An antibody Fv against a heavy-metal-associated domain

The starting design was an antibody Fv that sat across strands and loops of its target, a heavy-metal-associated domain-containing protein from Bacillota. Every structure and every effect of a change described here was computed, not measured. Residues are numbered sequentially along each chain.

Target sequence: MKKKVVVVGMKCENCAKHIKEAISNVEGVTSADINISNKSVIVETNTEVSDEAIKLAVNSEKYKVVEIETI

Starting design: VH: QVQLVQSGAEVKKPGSSVKVSCKASGGTFSKYWIHWVRQAPGQGLEWMGGIDPDIGGADYNQRFKGRVTITADESTSTAYMELSSLRSEDTAVYYCARETYLYGMLYYVGYWGQGTLVTVSS VL: DIVMTQTPLSLSVTPGQPASISCRSSQSLYVYGDINYLHWYLQKPGQSPQLLIYFASNRDSGVPDRFSGSGSGTDFTLKISRVEAEDVGVYYCMQGTFFPYTFGQGTKLEIK

Structure prediction before any mutation:
Amino acid sequence: MKKKVVVVGMKCENCAKHIKEAISNVEGVTSADINISNKSVIVETNTEVSDEAIKLAVNSEKYKVVEIETI
Amino acid sequence: QVQLVQSGAEVKKPGSSVKVSCKASGGTFSKYWIHWVRQAPGQGLEWMGGIDPDIGGADYNQRFKGRVTITADESTSTAYMELSSLRSEDTAVYYCARETYLYGMLYYVGYWGQGTLVTVSS
Amino acid sequence: DIVMTQTPLSLSVTPGQPASISCRSSQSLYVYGDINYLHWYLQKPGQSPQLLIYFASNRDSGVPDRFSGSGSGTDFTLKISRVEAEDVGVYYCMQGTFFPYTFGQGTKLEIK
Repeated sequence: MKKKVVVVGMKCENCAKHIKEAISNVEGVTSADINISNKSVIVETNTEVSDEAIKLAVNSEKYKVVEIETI
Repeated sequence: QVQLVQSGAEVKKPGSSVKVSCKASGGTFSKYWIHWVRQAPGQGLEWMGGIDPDIGGADYNQRFKGRVTITADESTSTAYMELSSLRSEDTAVYYCARETYLYGMLYYVGYWGQGTLVTVSS
Repeated sequence: DIVMTQTPLSLSVTPGQPASISCRSSQSLYVYGDINYLHWYLQKPGQSPQLLIYFASNRDSGVPDRFSGSGSGTDFTLKISRVEAEDVGVYYCMQGTFFPYTFGQGTKLEIK
């Protein structure tokens, strides 16, 4: 299963690395591919992963998941 | 209220370094990016780089690669910008500026220090 | 790098007359929910820049309602409905989507 996750706050490579690590640690996630220029992450899973699990992993004062779309 | 107070004006010789401080008050220092922007006399604004004090990571405009170092000291709520190998064209006013966040989604540079004039002359 | 282009670079305006400043970005500044990471700053003579407009159209606290911002994507406009003497200075647009943050060249507003 693939999800497109839009994350505001990713303004640099260090920001993107942080988000990639956070999403990659979610149970069932097999890959997380970052596109900084459009602030998106393509998340691949081998099991059902809830949108809330992704939000909990990412959301903070500086980073917010604003959209999740199954593709 | 947010306030950014910078160190005083400096006169430097070519080839030397300068370190400008920016003390922040109002709010939790580590929550907010601090940026450095310079303005040569009669010229526009140029972003030099910024730091996230929470993670300690700095990012730089590649135009200054190798000459600028940005650091932060949480215990004093102070950010620093050090520019090395100074040239006459580095004569400028150097500003620190702080981001603010609305509801965790919306960030923008909202607050500016008073500026620090750095003059590089022989 | 996202290039920000302002026009005009200079304005000379009679008090009470309107003024309009254009800012164009080389890439879309639109991210989500109709939010564009485009901000306007005024630098009055001898002062630091001060925020006027954030996210293209939102006035900062204390900014008079004669200032308005509009636009989306790559094209943005700052308007002053009636210029006053206190509006003298240099106006900058800035993109805040991705580093390096970049500014327009500035538009100097003078009273004639």

Much of the interface formed around target lysines. Target Lys62 made salt bridges with heavy-chain Asp52 and Asp54 and lay against heavy-chain Trp33 and Tyr101. Target Lys11 paired with heavy-chain Glu99, amid heavy-chain Trp33 and Tyr107 and light-chain Phe98, Phe99 and Tyr101. Target Lys39 met light-chain Val31 and Thr97, while heavy-chain Met105 and light-chain Tyr32 rested on target Val66.

The first mutant changed light-chain tyrosine 37 to tryptophan and underperformed the starting design in silico. This CDR-L1 tyrosine had only grazed target Val8. The mutant could not be placed reliably, so the contacts did not explain the loss, although the larger ring may have lacked room.

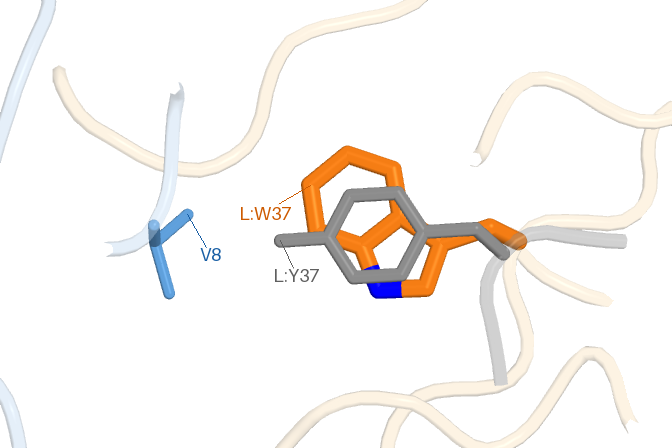
Light-chain tyrosine 37 to tryptophan near target Val8, with the old side chain gray, the new one orange and the target blue. Each close-up shows one of several predicted models, with close polar atoms joined by dashes; the discussion ignores those that don't recur across predictions.

Changing light-chain threonine 97 to leucine and phenylalanine 98 to glutamate, both in CDR-L3, left predicted binding about the same. Leu97 kept the backbone hydrogen bond to target Lys39 and added packing against Ser37 and Lys39. Glu98 exchanged the ring's contacts with target Lys11 and Ile36 for a hydrogen bond to Ser37. The pose shifted, and gains and losses may have cancelled. Neither change was kept.

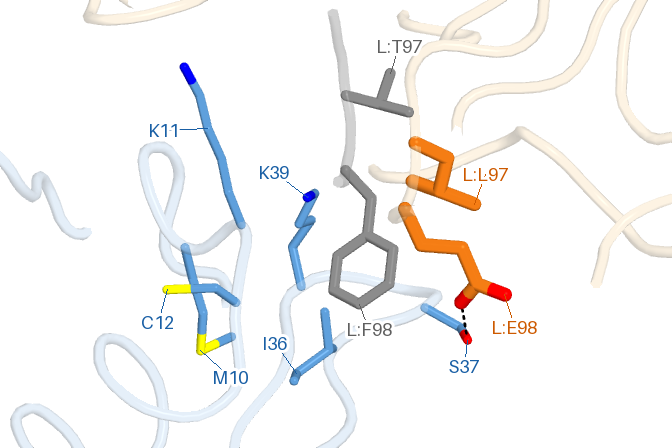
Light-chain threonine 97 to leucine and phenylalanine 98 to glutamate, with target Lys11, Ile36, Ser37 and Lys39.

The next mutant combined heavy-chain tyrosine 103 to glutamine with light-chain threonine 97 to glutamate, and it roughly matched the starting design in silico. Neither residue at heavy-chain position 103, in CDR-H3, engaged the target consistently. Light-chain Glu97 lay against target Lys39 and preserved the backbone hydrogen bond, which probably depended little on the side chain. The starting design remained the current lead.

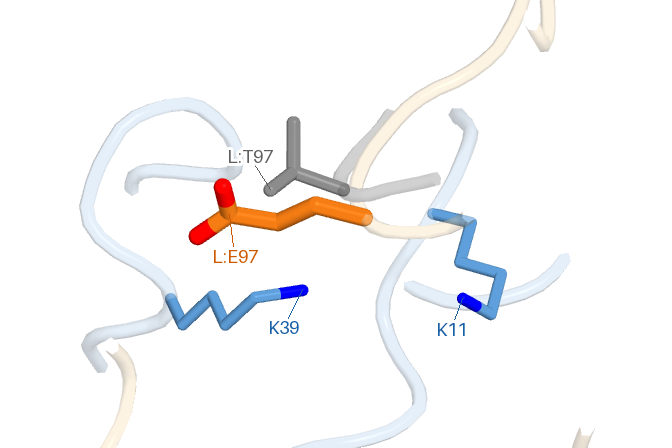
Light-chain threonine 97 to glutamate, with target Lys11 and Lys39.

Heavy-chain aspartate 52 to asparagine, together with light-chain tyrosine 101 to phenylalanine, was predicted to impair binding. The former removed a CDR-H2 charge that had paired with target Lys62, and the latter removed the hydroxyl from a CDR-L3 residue that had hydrogen-bonded to target Lys11. No dependable pose emerged, and either loss could have been responsible.

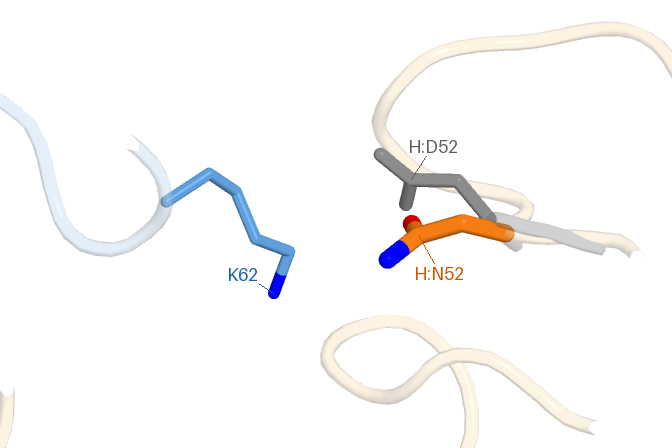
Heavy-chain aspartate 52 to asparagine, with target Lys62.

Changing heavy-chain alanine 58 to serine made little difference in silico and was not carried forward. This CDR-H2 alanine had only brushed target Asn14, suggesting a peripheral role, but the mutant's pose was too uncertain to show what the hydroxyl did.

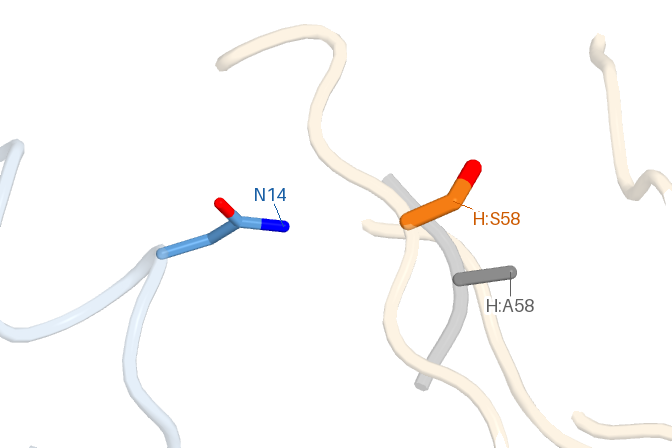
Heavy-chain alanine 58 to serine, with target Asn14.

A mutant carrying heavy-chain tyrosine 107 to phenylalanine and light-chain valine 31 to tyrosine outperformed the starting design in silico and became the current lead. In CDR-H3, Phe107 still lay against target Lys11 but no longer against Gly9. In CDR-L1, Tyr31 kept the packing on target Lys39, added a backbone hydrogen bond to it, and hydrogen-bonded to the backbone of target Gly9 and Met10. Light-chain Thr97 lost its own bond to Lys39. The new bonds may have helped, but the effects of the two changes could not be separated.

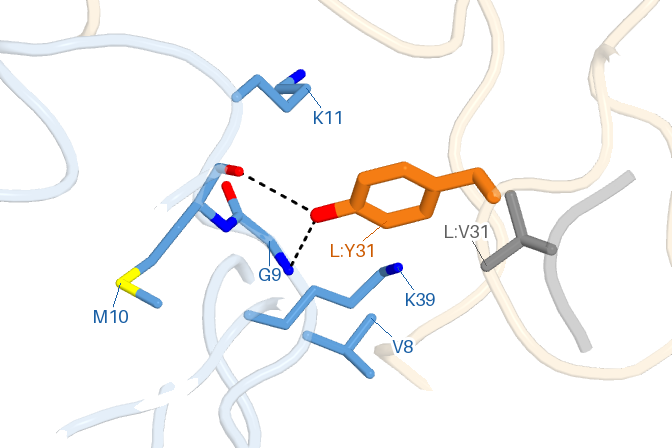
Light-chain valine 31 to tyrosine, with the old binder laid onto the new pose beside target Gly9, Met10 and Lys39.

Heavy-chain aspartate 52 to asparagine was then paired with a reversal, heavy-chain phenylalanine 107 to tyrosine. This mutant underperformed the current lead by a wide margin in silico. It had no reliable pose, whereas the original residues had contacted target Lys62 and Lys11, respectively. Both mutants containing Asn52 had now fared poorly, which suggested that the charge mattered, although neither tested it alone.

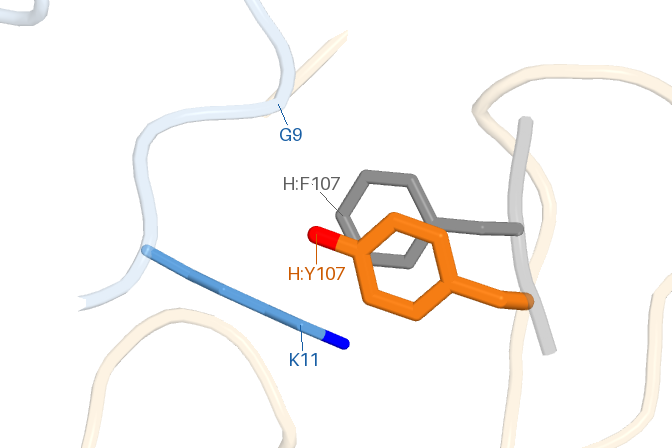
Heavy-chain phenylalanine 107 to tyrosine, with target Gly9 and Lys11.

Changing heavy-chain tyrosine 101 to lysine and light-chain tyrosine 31 back to valine was predicted to improve binding greatly. In CDR-H3, Tyr101 had rested on target Lys62, whereas Lys101 found no lasting partner. Light-chain Val31 gave up the tyrosine's hydrogen bonds and kept only the packing on target Lys39.

These local losses did not explain the gain, but the pose also moved. Heavy-chain Ser30 and Lys31 let go of target Lys62 and Glu61, respectively, while heavy-chain Asp54 gained packing and a salt bridge with Lys62 and heavy-chain Met105 reached Glu61. The Fv may therefore have found a better overall fit, though neither change could be credited alone. This mutant, which retained heavy-chain Phe107, became the current lead.

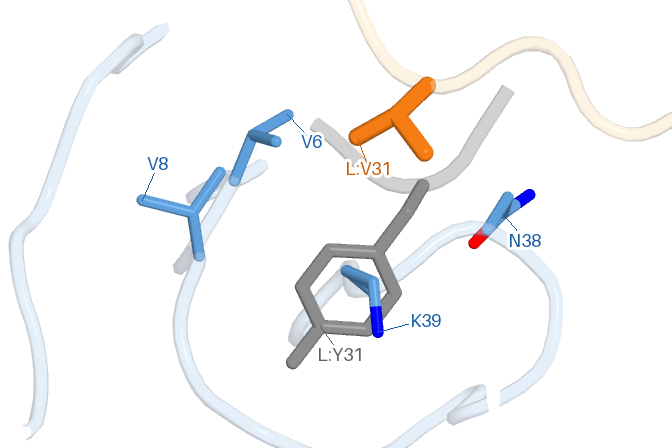
Light-chain tyrosine 31 to valine, with the old binder laid onto the new pose beside target Val8, Asn38 and Lys39.

With heavy-chain aspartate 59 changed to proline and light-chain tyrosine 32 to aspartate, predicted binding was severely impaired. Asp59, in CDR-H2, had made only marginal contact with target Cys12, but Tyr32, in CDR-L1, had covered target Val8, Val66 and Glu67. A carboxylate would probably suit those valines and that acid poorly, and proline might have strained the backbone. Without a trustworthy pose, both explanations remained tentative.

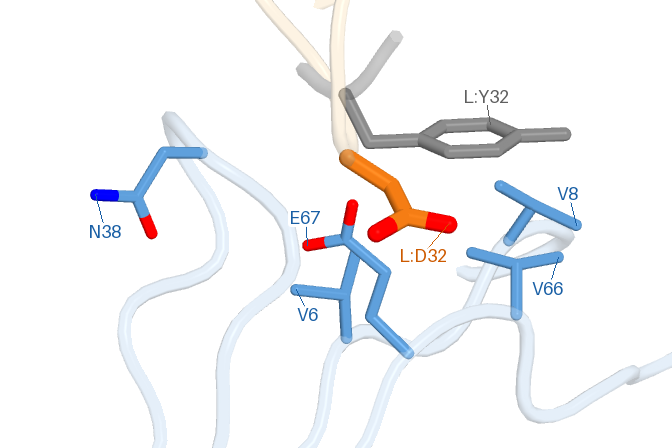
Light-chain tyrosine 32 to aspartate, laid onto the earlier design's pose beside target Val8, Val66 and Glu67.

Another mutant combined heavy-chain aspartate 54 to arginine with light-chain tyrosine 32 to arginine and strongly underperformed in silico. Its placement was uncertain, but in the current lead's pose, Arg54 would have replaced a salt bridge to target Lys62 with a like charge. Arg32 would have brought a charged group to the target valines that the ring had covered. Either could have been costly.

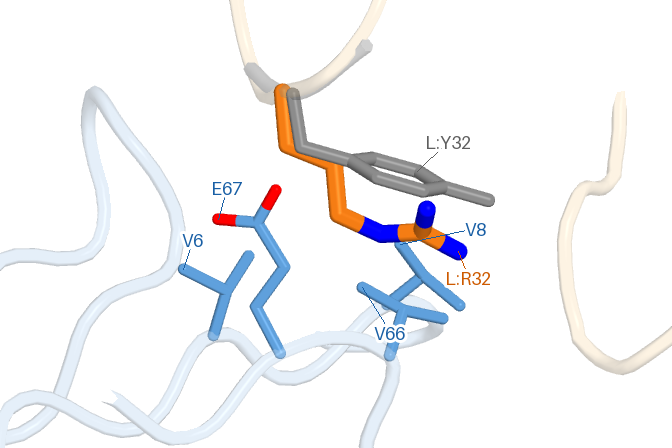
Light-chain tyrosine 32 to arginine, laid onto the earlier design's pose beside target Val8, Val66 and Glu67.

On its own, light-chain phenylalanine 98 to leucine was predicted to impair binding. Leucine maintained contact with target Ile36 and Ser37 but did not reach Lys11, and light-chain Tyr37 lost its packing on target Lys39. Hydrophobicity alone thus seemed insufficient, perhaps because the broad ring better spanned the gap between the target loops.

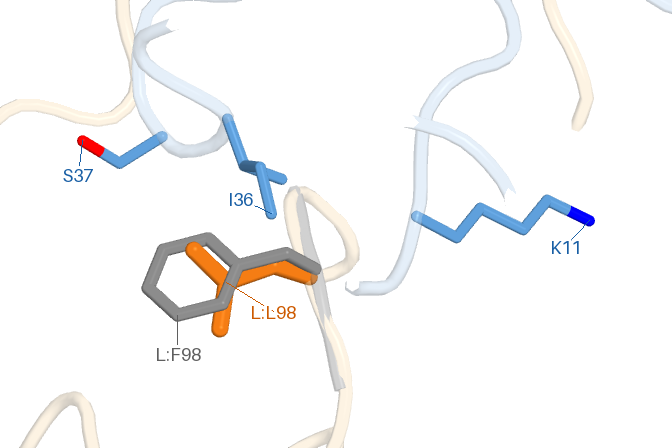
Light-chain phenylalanine 98 to leucine, with target Lys11, Ile36 and Ser37.

Light-chain phenylalanine 98 to glutamate, combined with light-chain tyrosine 101 to phenylalanine, underperformed the current lead in silico. Glu98 again traded the ring's packing for a hydrogen bond to target Ser37, and Phe101 lost the tyrosine's faint contact with target Lys11. Glutamate had been tolerated earlier alongside light-chain Leu97, so any cost of losing the ring probably depended on the pose and accompanying changes.

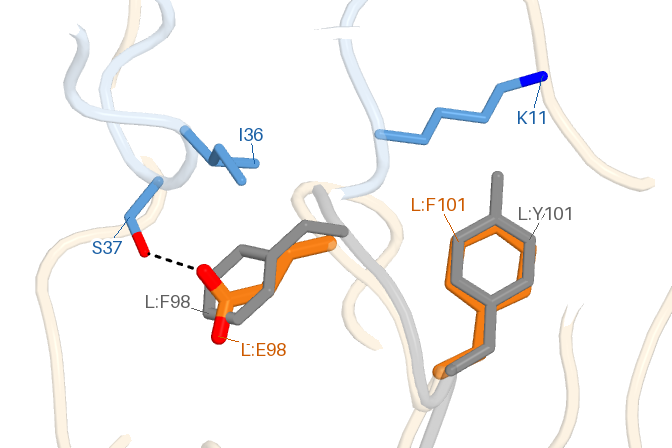
Light-chain phenylalanine 98 to glutamate and tyrosine 101 to phenylalanine, with target Lys11, Ile36 and Ser37.

Changing light-chain tyrosines 32 and 37 to isoleucine caused a large drop in predicted binding. Tyr32 had lain across target Val8, Val66 and Glu67, and Tyr37 against target Lys39. The mutant gave no convincing pose. A shorter, branched side chain may have been unable to replace the flat ring at one or both sites.

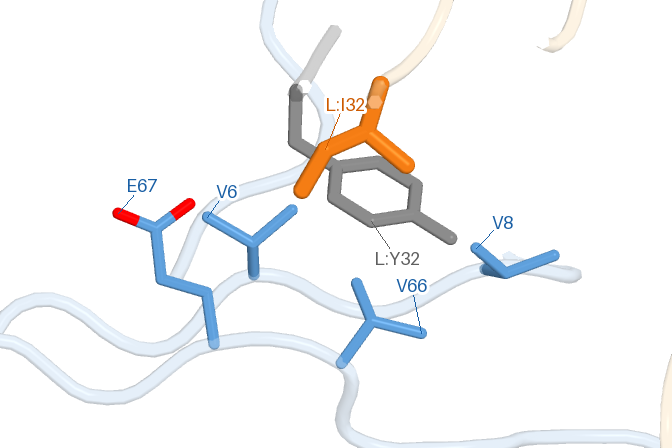
Light-chain tyrosine 32 to isoleucine, laid onto the earlier design's pose beside target Val8, Val66 and Glu67.

The mutant with heavy-chain methionine 105 to valine and light-chain threonine 97 to valine underperformed in silico. In CDR-H3, Met105 had stretched across target Val8 and Glu61 through Lys64, and valine kept all of these except Glu61. Light-chain Val97 preserved the backbone bond to target Lys39. Heavy-chain Asp59 gained contacts with target Cys12 and Asn14, but heavy-chain Leu106 and light-chain Tyr32 came away from target Val8. The shorter reach at position 105 was a plausible cause, though it was not isolated.

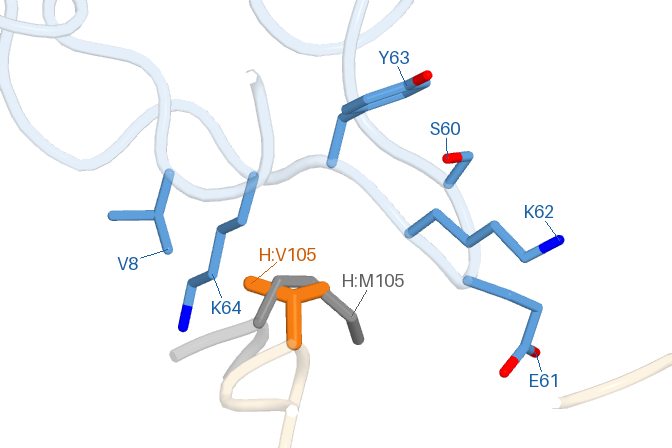
Heavy-chain methionine 105 to valine, with target Val8 and Ser60 through Lys64.

Heavy-chain isoleucine 55 to aspartate was predicted to improve binding and was kept. This CDR-H2 isoleucine had scarcely reached target Lys62, whereas aspartate formed a salt bridge with it, joining heavy-chain Asp52 and Asp54. Heavy-chain Phe107 also regained contact with target Lys11. The gain belonged to this single change and most likely reflected better charge complementarity around Lys62.

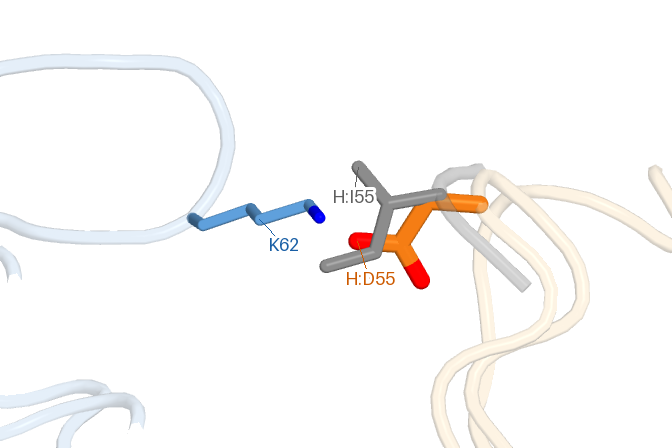
Heavy-chain isoleucine 55 to aspartate, with target Lys62.

That mutant was the best design overall, far outperforming the start in silico with a confidently modelled interface. It carried heavy-chain Asp55, Lys101 and Phe107, and its light chain was the same as at the start.

Final design: VH: QVQLVQSGAEVKKPGSSVKVSCKASGGTFSKYWIHWVRQAPGQGLEWMGGIDPDDGGADYNQRFKGRVTITADESTSTAYMELSSLRSEDTAVYYCARETKLYGMLFYVGYWGQGTLVTVSS VL: DIVMTQTPLSLSVTPGQPASISCRSSQSLYVYGDINYLHWYLQKPGQSPQLLIYFASNRDSGVPDRFSGSGSGTDFTLKISRVEAEDVGVYYCMQGTFFPYTFGQGTKLEIK

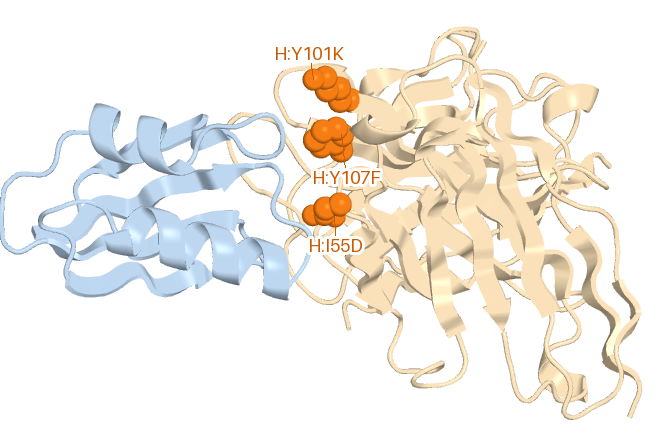
The final complex, with the target pale blue, the binder pale orange and the side chains that differ from the start as orange spheres.

The predictions favored a binder that met the target's lysines with acids for their charged tips and nonpolar surfaces for their stems. Target Lys62 was best served by aspartates at heavy-chain positions 52, 54 and 55. Target Lys11 took heavy-chain Glu99 and an aromatic surround of heavy-chain Trp33 and Phe107 and light-chain Phe98 and Phe99. Beside target Lys39, tyrosine was preferred at light-chain position 37 and valine sufficed at 31, while 97 bonded through its backbone with varied side chains. The surface around target Val8 favored a ring at light-chain position 32 and a long, flexible methionine at heavy-chain position 105. Designs were disfavored when they neutralized or reversed the acids facing Lys62, put a charge at light-chain position 32, enlarged light-chain Tyr37, or replaced the packing rings and methionine with smaller aliphatic residues, although much of that evidence came from paired changes.